# A minibinder on the strands of ApaG

The surface that this binder covered on protein ApaG, from Chromohalobacter salexigens, consisted mostly of β-strands, with a few loop residues alongside. It mixed aromatic and aliphatic side chains with charged ones. The binder was a 73-residue minibinder that met this surface with two helices and the loop between them.

Target sequence: MSELVEHIQVHVEPEYQAGESAPGDQRYVFSYTITVHNRSAHSIQLLARHWKITQSSGKVQEVRGKGVIGQQPLIGPGQQFRYTSRAVLDGPVGVMEGSYTCLDTTEQRAFEVPIAAFRLAGPNQVH

Starting binder sequence: SLSPFERRYLRAIIALFKILAEDAINAAARRASGGKEDELDADADGADDPEAARRSFQLYSRLLSNFLRRVSQ

Structure prediction before any mutation:
Amino acid sequence: MSELVEHIQVHVEPEYQAGESAPGDQRYVFSYTITVHNRSAHSIQLLARHWKITQSSGKVQEVRGKGVIGQQPLIGPGQQFRYTSRAVLDGPVGVMEGSYTCLDTTEQRAFEVPIAAFRLAGPNQVH
Amino acid sequence: SLSPFERRYLRAIIALFKILAEDAINAAARRASGGKEDELDADADGADDPEAARRSFQLYSRLLSNFLRRVSQ
């Protein structure tokens, strides 16, 4: 039948943080609020994250870490988990993409949830 | 050979072990530098917890052992 990952939805809302940024010091802060919605019949646990961040300079950085915001949330059937975190870039435009590695606690199986690329852009980047 | 599902499952387990390895490398780098380095992403908890690392290793090893047992049958 369908795989568990097909029932996990990830929504991302990025936002430039002008008050925390210092463009003169090549510091561009973006927040991103992520909602992970478990539409499956199984409980899942978010165990790990993997991010690939590509900046306008061409610089590519990867981050791998346990959990998110110091947590490994257990997300029940039909439930969601929402959190906000930050990324600091040295340029005004970047792209962030990656995956979560989750545990299906019902079947005791690990699986990956892809996170579609989303743009991080400071003000006036559409001109 | 492994099915597409089995390959995805194995890849997820490998990703978990990569996290453990990178955490250990980063912890060693912090000790060698005498301090902390800024994380690109602010999700990092920043704390070393050897007991938590051991628990994670035990879990991931169990997942791998179960996988290997299943595919060897």

All structures here were modeled, so every effect on binding is a prediction and not a measurement.

In the starting design, helix 1 ran from the target's Arg109 and Ala110 to its Arg64. The binder's loop lay against target Arg49, Trp51 and Val63, and helix 2 touched target Leu103. Each variant was built on the best design so far and compared with it, and substitutions were carried forward only when the variant ranked higher.

## The loop and helix 1

Lys18→Asp in helix 1, with Leu40→Ser and Asp43→Trp in the loop, ranked lower. Asp18 turned a like-charge encounter with target Arg64 into a salt bridge. Ser40, however, lost the leucine's packing on target Ile53, Gln61 and Val63. Trp43 found a largely hydrophobic patch around target Trp51 and Met96, but gave up the aspartate's salt bridge to Arg49 and hydrogen bonds to Ile69 and Ser85. The loop's losses probably outweighed the gains, though the three effects could not be separated.

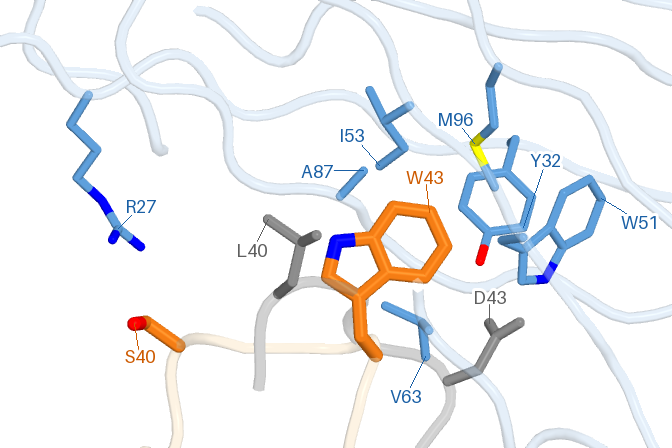
Asp43→Trp and Leu40→Ser, with the old binder laid onto the new pose, old side chains in gray, new ones in orange, and target residues including Trp51, Ile53 and Val63 in blue. Throughout, dashed lines are the polar contacts of just the one model drawn; the text goes by what most predictions agree on, which may be fewer bonds.

On its own, the loop substitution Asp41→Pro was predicted to weaken binding. Asp41 had formed a salt bridge with target Arg49 and hydrogen bonds with Tyr32 and Trp51. Proline kept only the packing on target Val63, and the binder's Ala42 lost its backbone hydrogen bond to target Arg86. This cluster of hydrogen-bond donors appeared to favor a carboxylate partner.

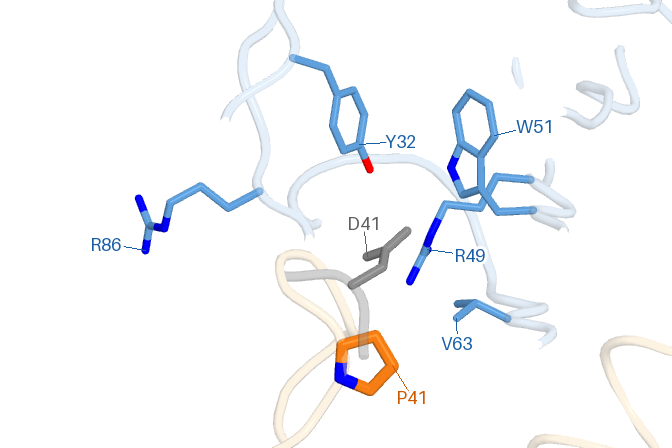
Asp41→Pro beside target Tyr32, Arg49, Trp51, Val63 and Arg86.

A helix 1 variant carrying Ala12→Tyr and Glu22→Gln ranked lower. Tyr12 hydrogen-bonded to target Glu112 but left Ala110, against which the alanine had rested. Gln22 kept neither the glutamate's salt bridge nor its packing with target Arg64. The binder also shifted, and its Arg8 parted from target Glu3. Added bulk, lost charge or both may have been responsible.

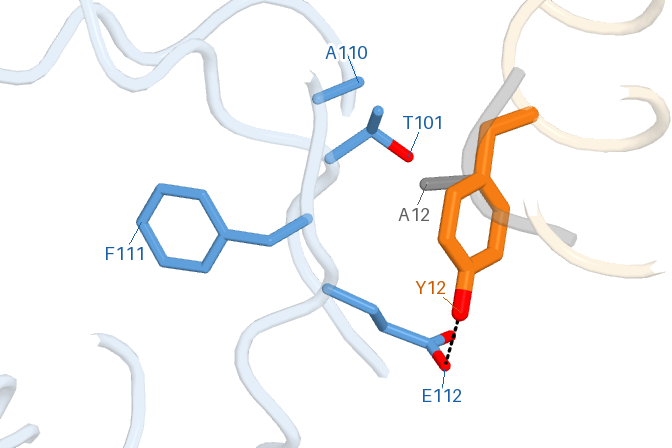
Ala12→Tyr with target Thr101, Ala110, Phe111 and Glu112.

## Helix 2, the loop and the middle of helix 1

With Leu63→Phe in helix 2, the binder was predicted to bind far more weakly. Leu63 had rested against target Leu103, whereas the variant could not be placed reliably on the target. A rigid aromatic ring may have fitted poorly where two leucines had met, but there were no dependable new contacts to confirm this.

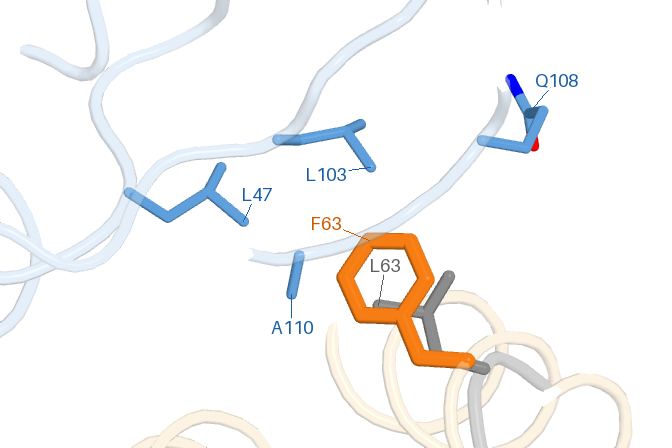
Leu63→Phe near target Leu47, Leu103, Gln108 and Ala110.

Asp45→Asn in the loop left the ranking essentially unchanged. The aspartate had only grazed target Gly70, and the asparagine had no lasting partner. The charge at this position seemed to contribute little in this arrangement of the loop.

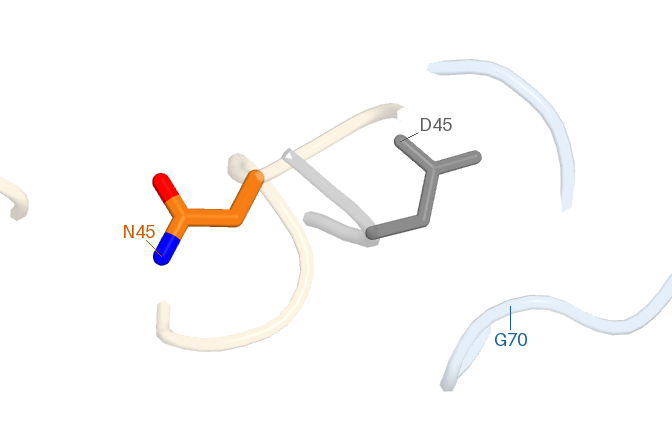
Asp45→Asn near target Gly70.

Together, Ala15→His in helix 1 and Ala42→Trp in the loop were predicted to weaken binding. Ala15 had scarcely reached the target, while His15 met its His50 and hydrogen-bonded to Glu112. Trp42 spread along the target strand from Ser85 to Val88, but lacked the alanine's backbone hydrogen bond to Arg86. Next door, the binder's Asp43 lost its packing on target Val68 and a hydrogen bond to Ser85. The added contacts may not have repaid this disturbance of the loop.

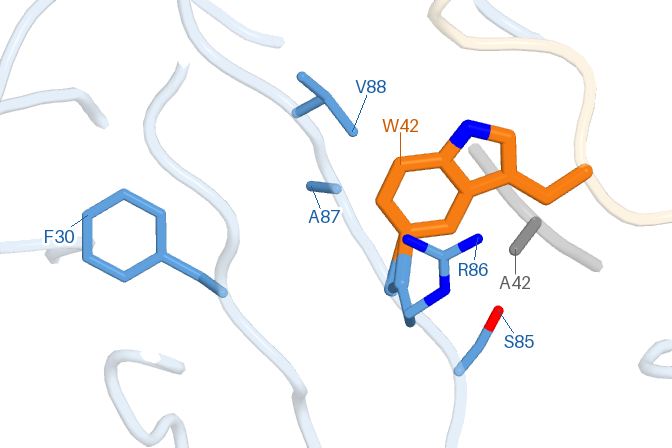
Ala42→Trp with target Phe30, Ser85, Arg86, Ala87 and Val88.

Leu59→Tyr in helix 2 ranked far lower. The leucine had made only glancing contact with target Leu47, yet the tyrosine variant yielded no trustworthy model of the complex. So light a contact did not explain the size of the drop, although the ring may have crowded the target or the binder's own helices.

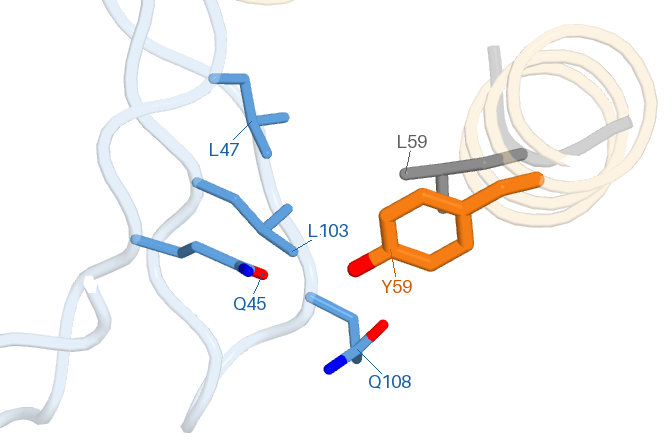
Leu59→Tyr near target Gln45, Leu47, Leu103 and Gln108.

The variant combining Asn26→Arg in helix 1 with Ala42→Pro and Ala47→Ser in the loop ranked higher and became the best design so far. Where Ala42 had bonded to the backbone of target Arg86, Pro42 settled against Trp51, Ile53, Val63 and Met96, and its backbone hydrogen-bonded to target Arg49. Proline's compact nonpolar ring plausibly suited this patch while stiffening the loop.

Unlike the asparagine, Arg26 reached the target, hydrogen-bonding to the backbone of Arg64 despite the nearby positive charge of Arg49. Binder position 47 had no steady contact before or after. No substitution could be credited alone, and all three were carried forward.

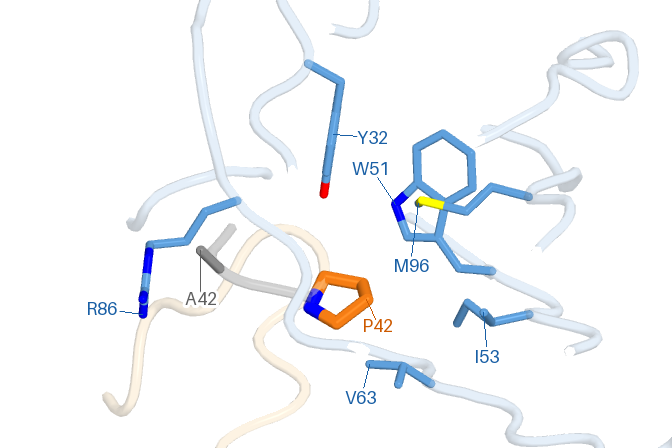
Ala42→Pro, with the old binder laid onto the new pose, among target Trp51, Ile53, Val63, Arg86 and Met96.

## Helix 1 and the target's charged residues

Lys18→Glu and Ile19→Ala, both in helix 1, were predicted to strengthen binding greatly, and both were kept. Lys18 had by then no stable target contact, whereas Glu18 formed a salt bridge with target Arg64. Ala19 retained the isoleucine's packing on target Arg64 and Gly65 but no longer reached Ala48. The binder's Glu22 gained a hydrogen bond to the backbone of target Arg64, and its Asp23 came against target Gly65. A likely reading is that the acid complemented the arginine while the smaller side chain let the helix approach the strand, though neither was tested alone.

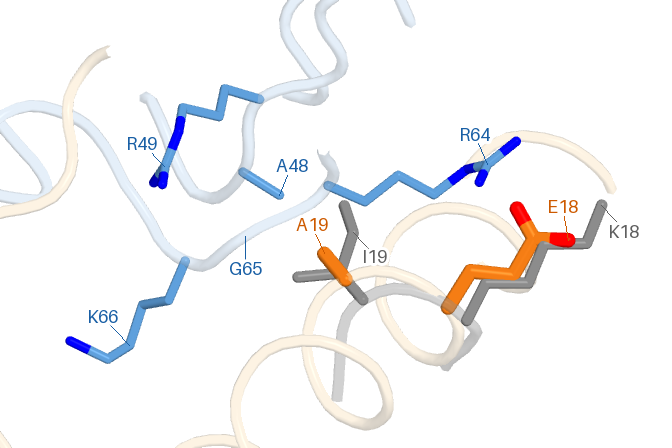
Ile19→Ala and Lys18→Glu with target Ala48, Arg49, Arg64, Gly65 and Lys66.

Pairing Ala19→His in helix 1 with Glu39→Leu in the loop gave a variant that ranked lower. His19 added target Ala48 and Lys66 to the alanine's contacts, but the binder's Asp23 lost its packing on target Gly65 and its hydrogen bond to the Lys66 backbone. Leu39 gave up the glutamate's salt bridge to target Arg27. The result fitted a preference for a small residue at position 19, although the missing salt bridge could also explain it.

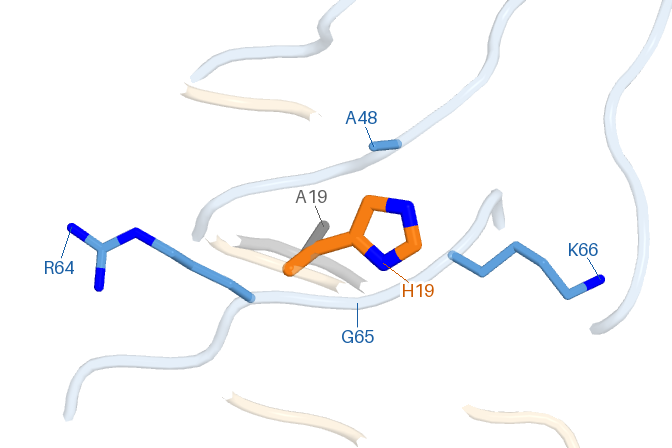
Ala19→His against target Ala48, Arg64, Gly65 and Lys66.

With Ala19→Glu and Glu22→Asp in helix 1 and Ser56→Trp in helix 2, the binder was predicted to bind much more weakly. No reliable bound arrangement emerged, so only the old contacts offered clues. Ala19 had lain against target Arg64 and Gly65, Glu22 had held both the side chain and backbone of Arg64, and Ser56 had brushed target Lys66. A charged group crowded against the strand, a shortened acid or a bulky indole could each have contributed.

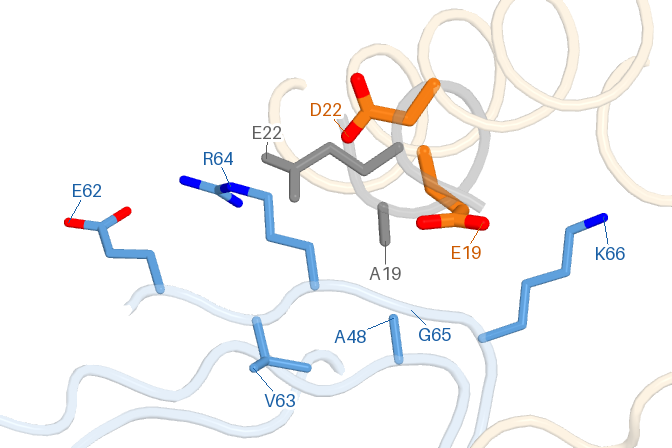
Ala19→Glu and Glu22→Asp near target Ala48 and the stretch from Glu62 to Lys66.

Arg8→Lys, early in helix 1, made no appreciable difference to the ranking. Lysine preserved the salt bridge with target Glu3, suggesting that either positive side chain could serve. Arg8 stayed in the design.

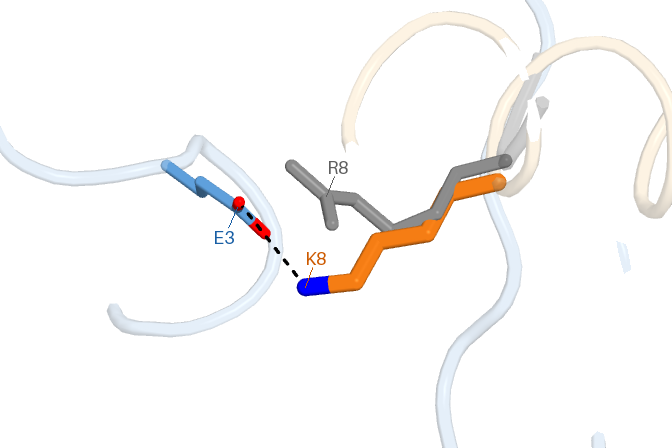
Arg8→Lys opposite target Glu3.

## The loop and its flanking helices

Pro42→Tyr and Asp43→Tyr in the loop, with Leu59→Ile in helix 2, ranked lower. In the best design so far, Asp43 hydrogen-bonded to target Tyr32, Trp51, Tyr83 and Ser85 and to the backbone of Ile69. Tyr43 exchanged all of this for packing on target Val63. Tyr42 kept contact with target Ile53 and reached Gln55, Gln61, Val88 and Leu89, but left Trp51 and Met96. Ile59 lost only a faint contact with target Leu47. The loss of the polar network was a probable cause, though it was not isolated.

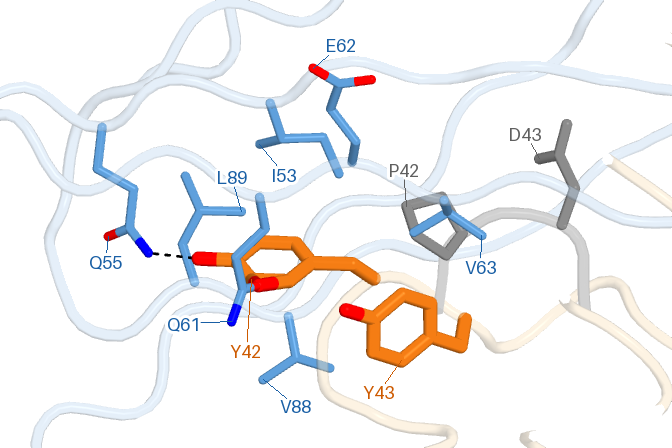
Pro42→Tyr and Asp43→Tyr, with the old binder laid onto the new pose, near target Ile53, Gln55, Gln61, Val63, Val88 and Leu89.

The variant with Glu22→Val in helix 1 and Ser56→Tyr in helix 2 ranked about level with the best design so far and was not kept. Val22 still touched target Arg64, but without the salt bridge or hydrogen bond. Tyr56 reached further than serine, lying against target Leu47 and Lys66 and hydrogen-bonding to the Leu47 backbone. A gain on one helix may have offset a loss on the other.

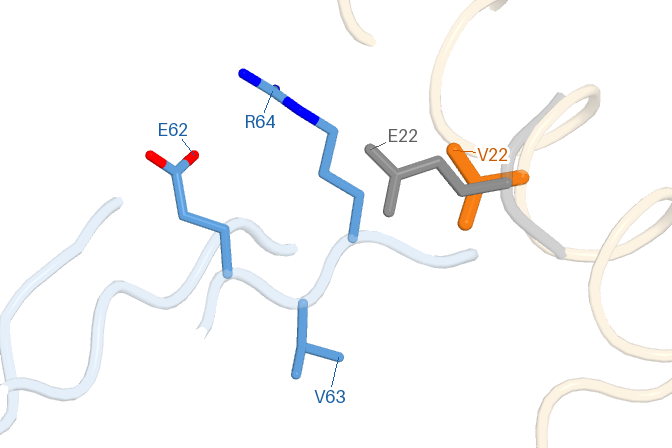
Glu22→Val beside target Glu62, Val63 and Arg64.

Ser56→Leu alone was predicted to strengthen binding slightly and was carried forward. From helix 2, the leucine packed against target Lys66, which serine had hardly reached, and against Gln72. The binder's Asp23 gained a salt bridge to target Lys66 and its Leu59 met target Leu103, while its Leu16 lost contact with target Thr101. Lysine and glutamine have nonpolar stems beneath their polar tips, which probably gave leucine a modest surface to cover.

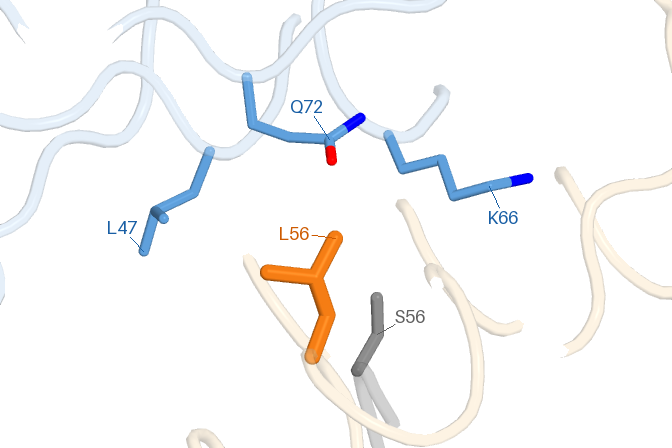
Ser56→Leu with target Leu47, Lys66 and Gln72.

Tyr9→Glu in helix 1 and Asp41→Pro in the loop left predicted binding about the same, and neither was kept. Glu9 stayed against target Arg109 but lost the tyrosine's contact with Ala110, while Pro41 touched target Val63. Asp41→Pro had ranked lower in the starting design, where the aspartate engaged target Tyr32, Arg49 and Trp51. Here the binder's Asp43 occupied that site and Asp41 merely skimmed target Arg86, so there was probably less to lose.

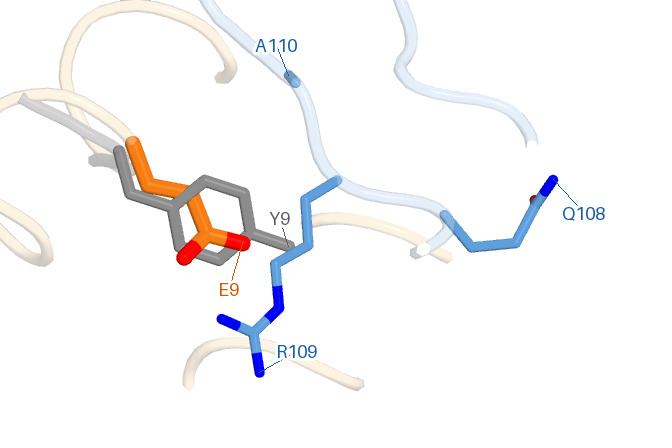
Tyr9→Glu near target Gln108, Arg109 and Ala110.

## The whole interface

The best design overall carried Lys18→Glu, Ile19→Ala, Asn26→Arg, Ala42→Pro, Ala47→Ser and Ser56→Leu. It ranked far higher than the starting design, and its interface was modeled with confidence.

Final binder sequence: SLSPFERRYLRAIIALFEALAEDAIRAAARRASGGKEDELDPDADGSDDPEAARRLFQLYSRLLSNFLRRVSQ

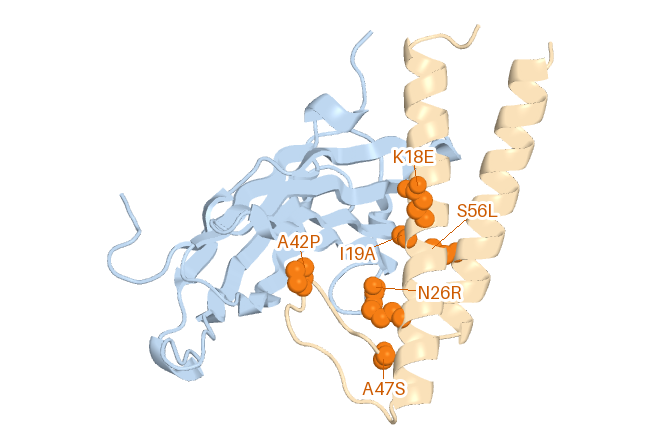
The whole final complex, with the target in pale blue, the binder in pale orange and the side chains that differ from the start as orange spheres.

In the binder's loop, the predictions favored an aspartate facing target Tyr32, Arg49 and Trp51, a role that passed from position 41 to position 43. Beside it, the highest-ranked designs set a compact proline at position 42 against target Trp51, Ile53 and Met96. Every variant with a large aromatic residue at 42 or 43 ranked lower, although each also carried other substitutions.

Along helix 1, the predictions favored a small residue at position 19, surrounded by acids at 18, 22 and 23 that paired with target Arg64 and Lys66. Removing the acid at 22 was tolerated in a variant that also added packing at 56. Either arginine or lysine at position 8 suited target Glu3.

On helix 2, they favored leucines, at position 56 against target Lys66 and Gln72, and at 59 and 63 against the patch formed by target Leu47 and Leu103. The clearest substitutions to avoid were tyrosine at 59 and phenylalanine at 63, each of which alone was predicted to weaken binding greatly.